The target was the molecular chaperone Tir from Verrucomicrobiota.

Target sequence: METLKQYLATLKNTLGLDKLELNDDNQTYLLFDDIILVQITYKDDDSVELLAKLGVVDADNEALYQRIMEANLFWNGTEGAILSMDPVSQSIELVRRELMPDIPDYKFFEKRIESFVNVAEHWIKTIAEESGSEANAAVGMQI

Starting nanobody sequence: EVQLVESGGGVVQPGGSLRLSCVASRIIVSIRPMAWYRQTPGNQRDWLATIRPDGSINYADSVKGRFTVSRDNAKNTVYLQMNSLRPEDTALYYCRDLLWGYWGQGTLVTVSS

Structure prediction before any mutation:
Amino acid sequence: METLKQYLATLKNTLGLDKLELNDDNQTYLLFDDIILVQITYKDDDSVELLAKLGVVDADNEALYQRIMEANLFWNGTEGAILSMDPVSQSIELVRRELMPDIPDYKFFEKRIESFVNVAEHWIKTIAEESGSEANAAVGMQI
Amino acid sequence: EVQLVESGGGVVQPGGSLRLSCVASRIIVSIRPMAWYRQTPGNQRDWLATIRPDGSINYADSVKGRFTVSRDNAKNTVYLQMNSLRPEDTALYYCRDLLWGYWGQGTLVTVSS
């Protein structure tokens, strides 16, 4: 926990933020470009968890779920994170969990955040084309 | 913290028109997909239409040709223009942010003679 608190303090200064501290639930948040909301959670096993909501998608969108499954294969489309669906909200979520000892210094922590944000941005944009709609309603394909 | 506030609901006769508004706070409607849903008592919320950041729009078959979605980016507002209203359009109408999943409180539309 103390190592993560130190990394967050450094990240706060690097990003020019007024505050970046774990709350009573051991969570904090970063917002990038008004659309990428990253939740950071410290876990009991000395791990850090990153989570971002990527958008609501119709559960019947087989093509999107196939792409999600393919992206998870060997982390080829996720850079070490996992794409999953919350079946209650139908929200696609990006999650990465890593033991704090596997993050040896602040530079590695910063790169983990940057990688996670870049992957989240890509999938937010990809999913936005298909959110809350029938699969065939893409721009430029309407009659 | 994020709020979506629908307005413009009311009582209208069959064949009439209404325009619903959804004013958003703490999010920017032009950079995320926004949608309209409706719900009748005892039923799940039905998707009606989605407007996307690039301006593309799609509609459920039940409302296509009668309903039109638009937005005013300066007012951070999404609209639902409802024409040729039918008694079966009577419902609670919701605005939804499809990025983070926020719902509005809803506005009631009643179509009756």

All structures and changes in binding described here were predicted, not measured.

## Round 1

The nanobody received I to P at position 57 and N to K at position 58, both in CDR2. I57 had no stable contact, and N58 grazed target S133. The pair was predicted to be harmless but no improvement, so the starting design remained the current lead. K58 rested against target G132 and binder P53 against target A128, while binder R52 lost its hydrogen bond to A128. These changes may have cancelled out.

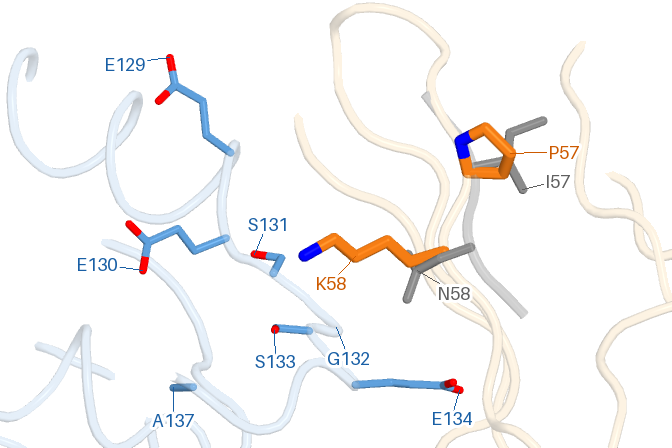
Substitutions at positions 57 and 58 (old side chains gray, new orange) near target G132 and S133 (blue). Throughout, dashed lines are the polar contacts of just the one model drawn; the discussion ignores those that don't recur across predictions.

## Round 2

S to T at position 56 and I to V at position 57 altered two CDR2 residues without lasting target contacts. They were predicted to weaken binding and were dropped. Neither new residue engaged the target, so contacts did not explain the loss.

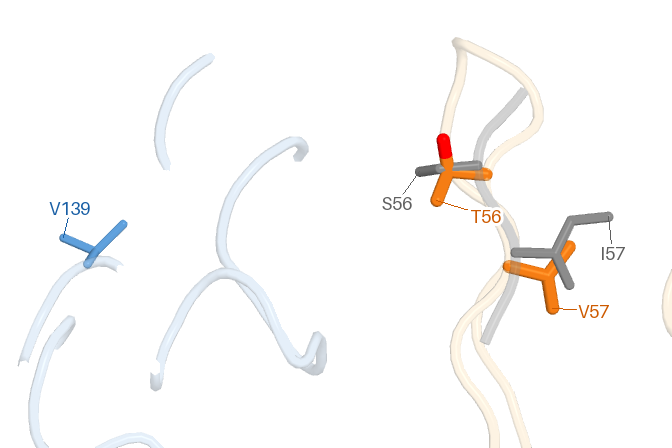
Substitutions at positions 56 and 57, with target V139.

## Round 3

N to V at position 58 accompanied L to Y at position 99. In CDR3, L99 lay against target I35, L54 and I124 and shared a backbone hydrogen bond with G55. Binding was much less likely by the model, and the pair was rejected. No reliable pose emerged; tyrosine may have been too bulky for that hydrophobic patch.

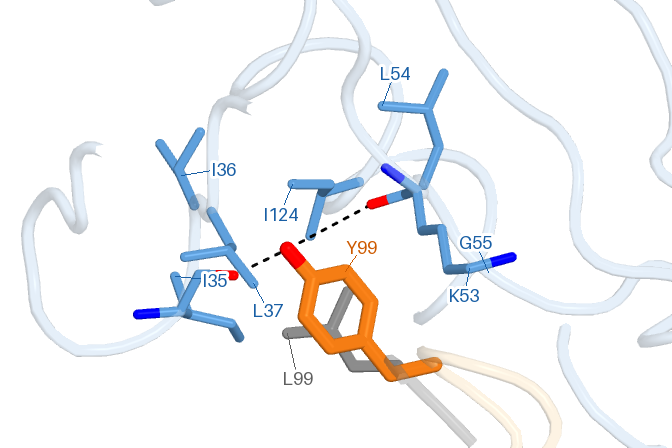
L to Y at position 99, near target I35, L54 and I124.

## Round 4

R to S at position 52 was paired with R to Y at position 96. R52 hydrogen-bonded to the backbone of target A128 and E129, and R96 leaned on target V56. Predicted binding weakened sharply, and the current lead stood. The model could not place the variant confidently, perhaps because serine lacked arginine's reach.

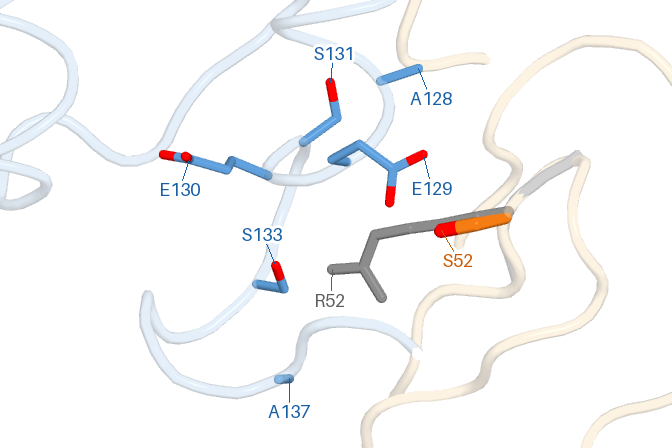
R to S at position 52, overlaid on the earlier pose near target A128 and E129.

## Round 5

This round combined D to R at position 54, N to D at position 58 and W to M at position 100. Only W100 had substantial contacts, covering target L31, I35 and L37. The set was predicted to be very harmful and was discarded. No dependable pose resulted, possibly because methionine could not replace the broad tryptophan ring.

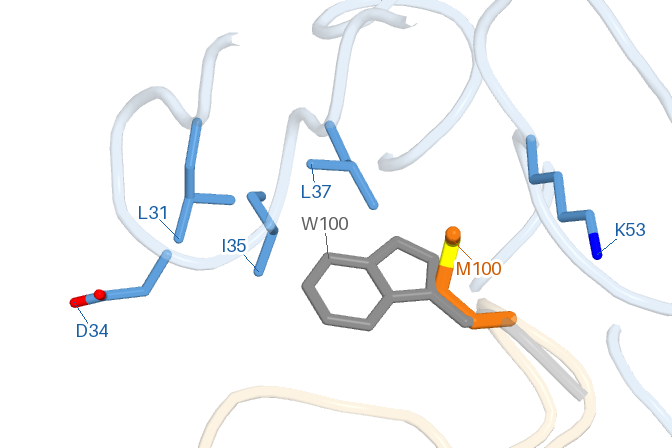
W to M at position 100, overlaid on the earlier pose near target L31, I35 and L37.

## Round 6

The substitutions were N to H at position 58, R to Q at position 96 and L to K at position 98. N58 skimmed target S133, R96 touched target V56, and L98 shared a backbone hydrogen bond with V56. Together they were predicted to strengthen binding, and the variant became the current lead.

K98 kept the backbone bond, lay against V56 and formed a salt bridge with target D58, whereas H58 and Q96 made only light contacts. Binder Y37 gained a hydrogen bond to D58, P53 met target A128, and R52 reached target E130 but lost its bond to A128. Pairing lysine with an acidic loop residue plausibly helped, although its effect was not isolated.

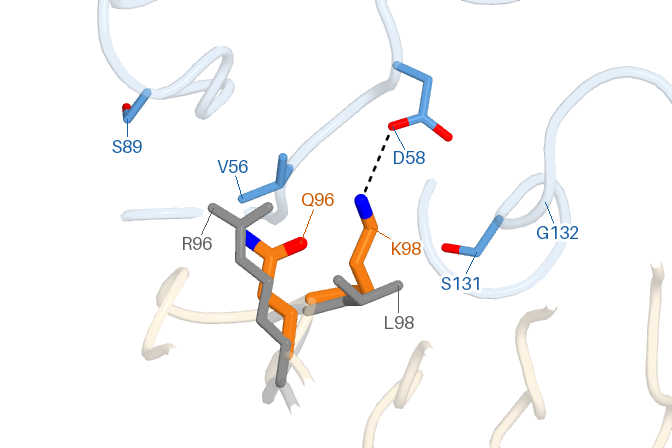
Substitutions at positions 96 and 98, near target V56 and D58.

## Round 7

P to I at position 33 came with R to T at position 52 and H to L at position 58. P33 sat against target A128 and S131, R52 bonded to the backbone of target E129 and S131, and H58 brushed the surface nearby. The variant was far less likely to bind, by the model, and was set aside. It had no reliable pose; losing proline's fit or arginine's hydrogen bonds may have been responsible.

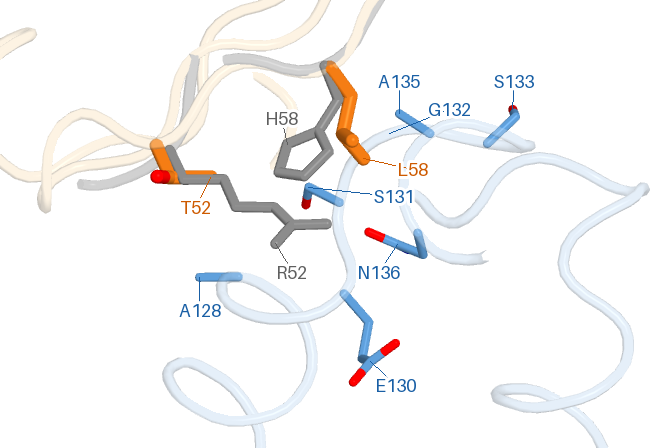
Substitutions at positions 52 and 58, overlaid on the earlier pose near target E130, S131 and G132.

## Round 8

Next came R to N at position 32, K to L at position 98 and L to Q at position 99. R32 bonded to the backbone of target D34, K98 paired with target D58, and L99 occupied the hydrophobic patch. A large predicted loss of binding ruled them out. No confident placement was found, but removing a charge pair and putting an amide among nonpolar residues were both plausible costs.

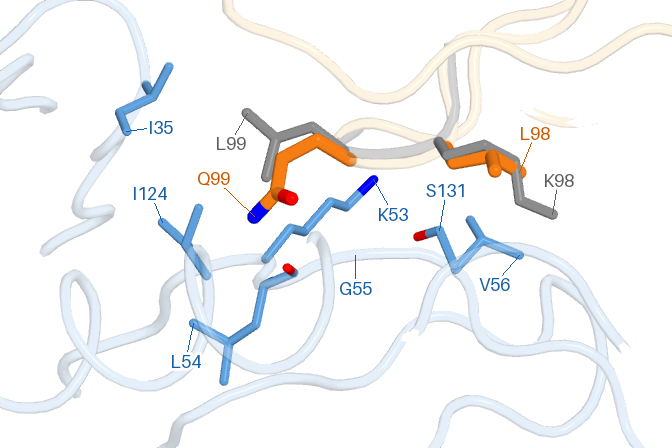
Substitutions at positions 98 and 99, overlaid on the earlier pose near target I35, L54 and V56.

## Round 9

CDR2 received R to S at position 52, P to L at position 53 and Y to N at position 59. R52 engaged target E129 to S131, P53 touched target A128, and Y59 had no stable partner. The combination was predicted to be very harmful and was not kept. Its pose was uncertain, perhaps because the loop lost its hold on the end of the target helix.

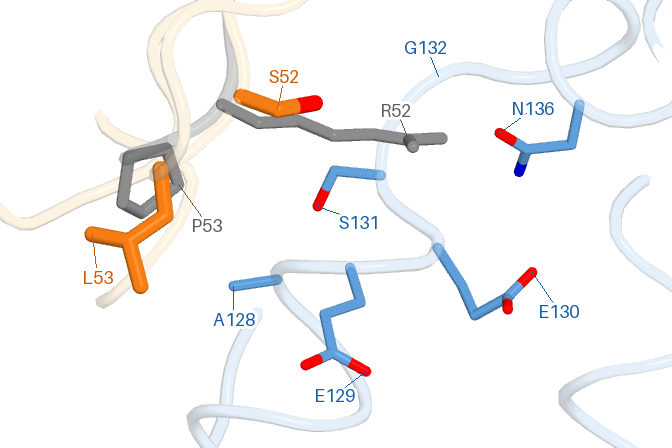
Substitutions at positions 52 and 53, overlaid on the earlier pose near target A128 to S131.

## Round 10

In CDR1, I to V at position 28 joined I to T at position 31. Both isoleucines lay against target D34, and I31 also met target I35. The pair was predicted to be helpful and entered the current lead. V28 only grazed D34, while T31 hydrogen-bonded to it; binder Y37 lost its bond to target D58. Less hydrophobic bulk beside an aspartate may have been favorable.

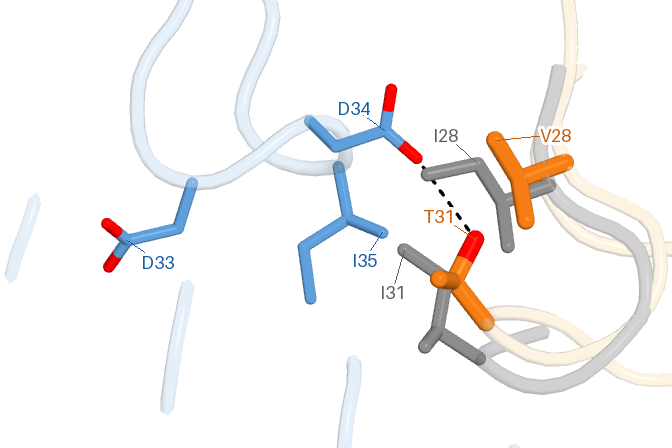
Substitutions at positions 28 and 31, near target D33, D34 and I35.

## Round 11

T to S at position 50 was combined with R to F at position 52. T50 rested on target S131, beside the backbone bonds made by R52. Predicted binding fell steeply, leaving the current lead unchanged. In a shifted pose, F52 met target G132, S50 had no stable contact, and binder P33 and W47 lost packing. Phenylalanine's inability to donate side-chain hydrogen bonds probably contributed.

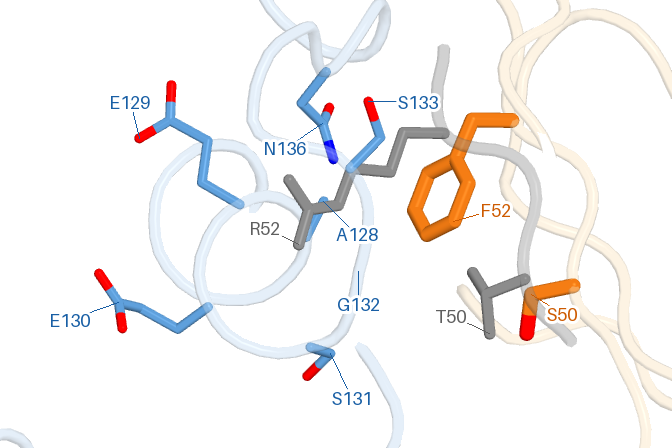
Substitutions at positions 50 and 52, near target E129 to G132.

## Round 12

R to D at position 52 and W to Y at position 100 replaced the residues holding target E129 to S131 and target L31, I35 and L37, respectively. They were predicted to weaken binding greatly and were rejected. The nanobody adopted a different pose, with D52 at target F74 and N76, and Y100 at target R96 and R112. The target glutamates at the original site may have repelled the aspartate.

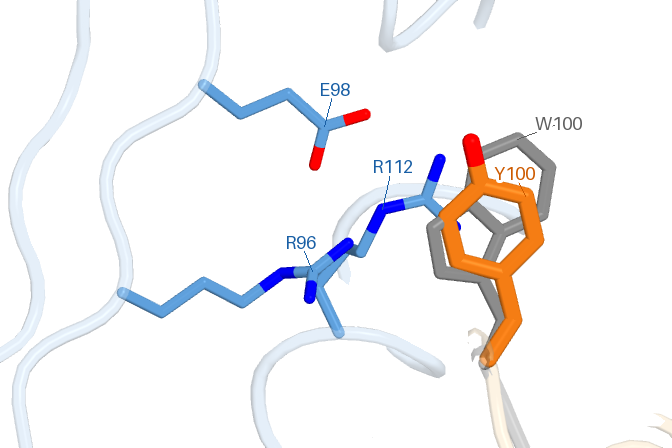
W to Y at position 100, with the old binder overlaid on the new pose near target R96 and R112.

## Round 13

This round paired T to Y at position 50 with Q to E at position 96. T50 contacted target S131, and Q96 skimmed target V56. By the model, binding became much less likely, and neither was retained. Both new residues made only faint contacts, and the pose shifted, costing binder P33, W47 and R52 some packing. Tyrosine may have crowded the target loop at S131 and G132.

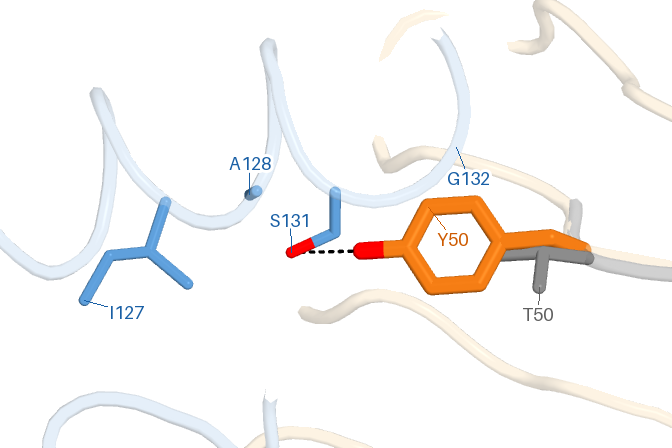
T to Y at position 50, near target S131 and G132.

## Round 14

T to N at position 31 accompanied I to P at position 57. T31 hydrogen-bonded to target D34, while I57 had no lasting contact. The pair was predicted to strengthen binding and was carried forward. N31 lay against target I35 instead of bonding to D34, and P57 had no stable partner. These contacts did not clearly explain the gain, though proline might have stiffened CDR2.

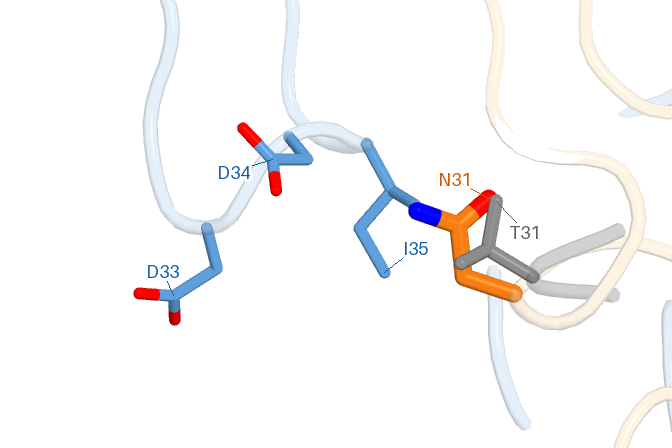
T to N at position 31, near target D34 and I35.

## Round 15

The variant carried N to F at position 31, L to I at position 99 and G to M at position 101. N31 touched target I35, L99 sat in the hydrophobic patch, and G101 brushed target V56. The set was predicted to be severely harmful and was dropped. No reliable pose was obtained; added bulk or isoleucine's different branching may have spoiled the fit.

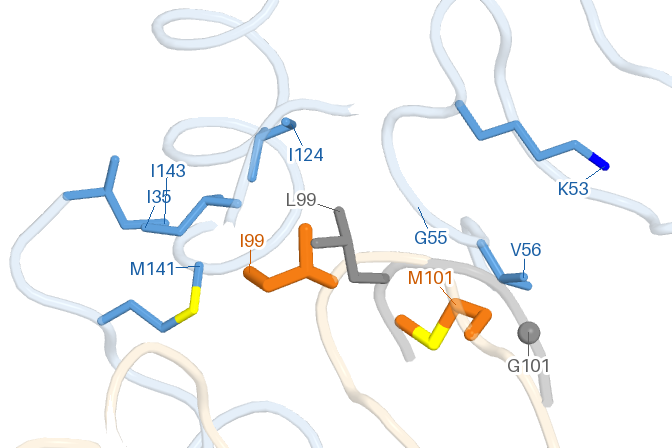
Substitutions at positions 99 and 101, near target I35, V56 and I124.

## Round 16

P to L at position 53 was tested with L to Y at position 99. P53 met target A128, and L99 met target I35, L54 and I124. Binding was predicted to be far weaker, so the current lead stayed. As in round 3, a variant bearing Y99 could not be placed confidently, consistent with crowding, though neither round isolated that substitution.

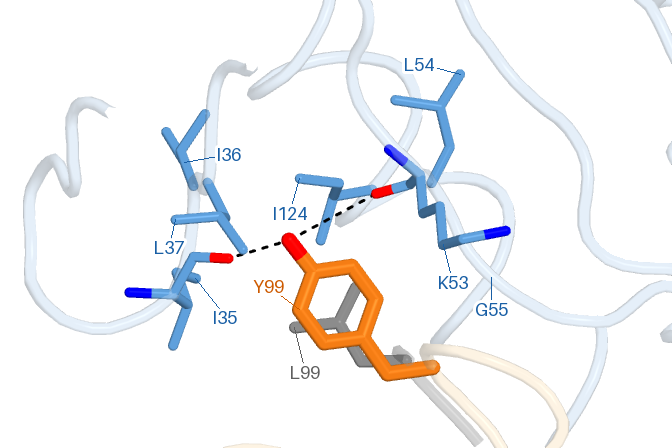
L to Y at position 99, beside target I35, L54 and I124.

## The resulting design

The best design came from round 14 and was predicted to bind far more strongly than the start, with a confidently modelled interface. It carried V28, N31, P57, H58, Q96 and K98.

Final sequence: EVQLVESGGGVVQPGGSLRLSCVASRIVVSNRPMAWYRQTPGNQRDWLATIRPDGSPHYADSVKGRFTVSRDNAKNTVYLQMNSLRPEDTALYYCQDKLWGYWGQGTLVTVSS

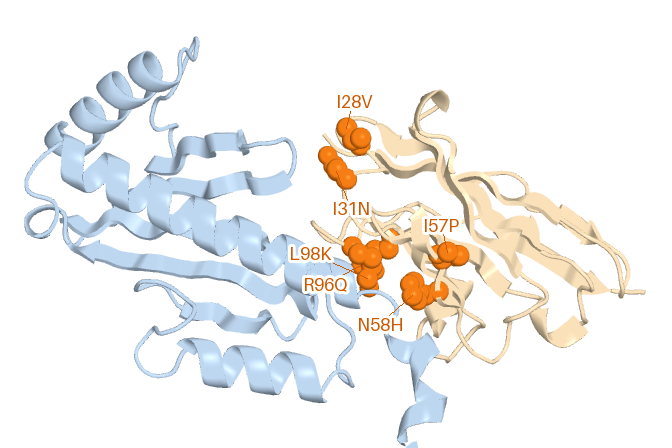
The final complex, with the target pale blue, the binder pale orange and side chains that differ from the start as orange spheres.

The predictions favored a binder whose CDR3 covered the target's hydrophobic patch with leucine at position 99 and tryptophan at 100, while pairing its backbone with target G55 and V56. Target D58 was met by a positive side chain at binder position 98 and, in the final model, by a hydrogen bond from Y37. Around target A128 to G132, the favored arrangement was a long hydrogen-bond donor, R52, supported by compact P33, T50 and P53 and aromatic W47 and H58. Near target D34, it was binder R32 with a smaller side chain at 28 and a small polar one at 31.

Every variant that replaced binder T50, R52, P53, L99 or W100 was predicted to bind far more weakly, although each carried other substitutions too. The predictions therefore favored preserving these residues, and in particular avoiding bulky rings at positions 50 and 99 and short, acidic or nonpolar side chains at 52.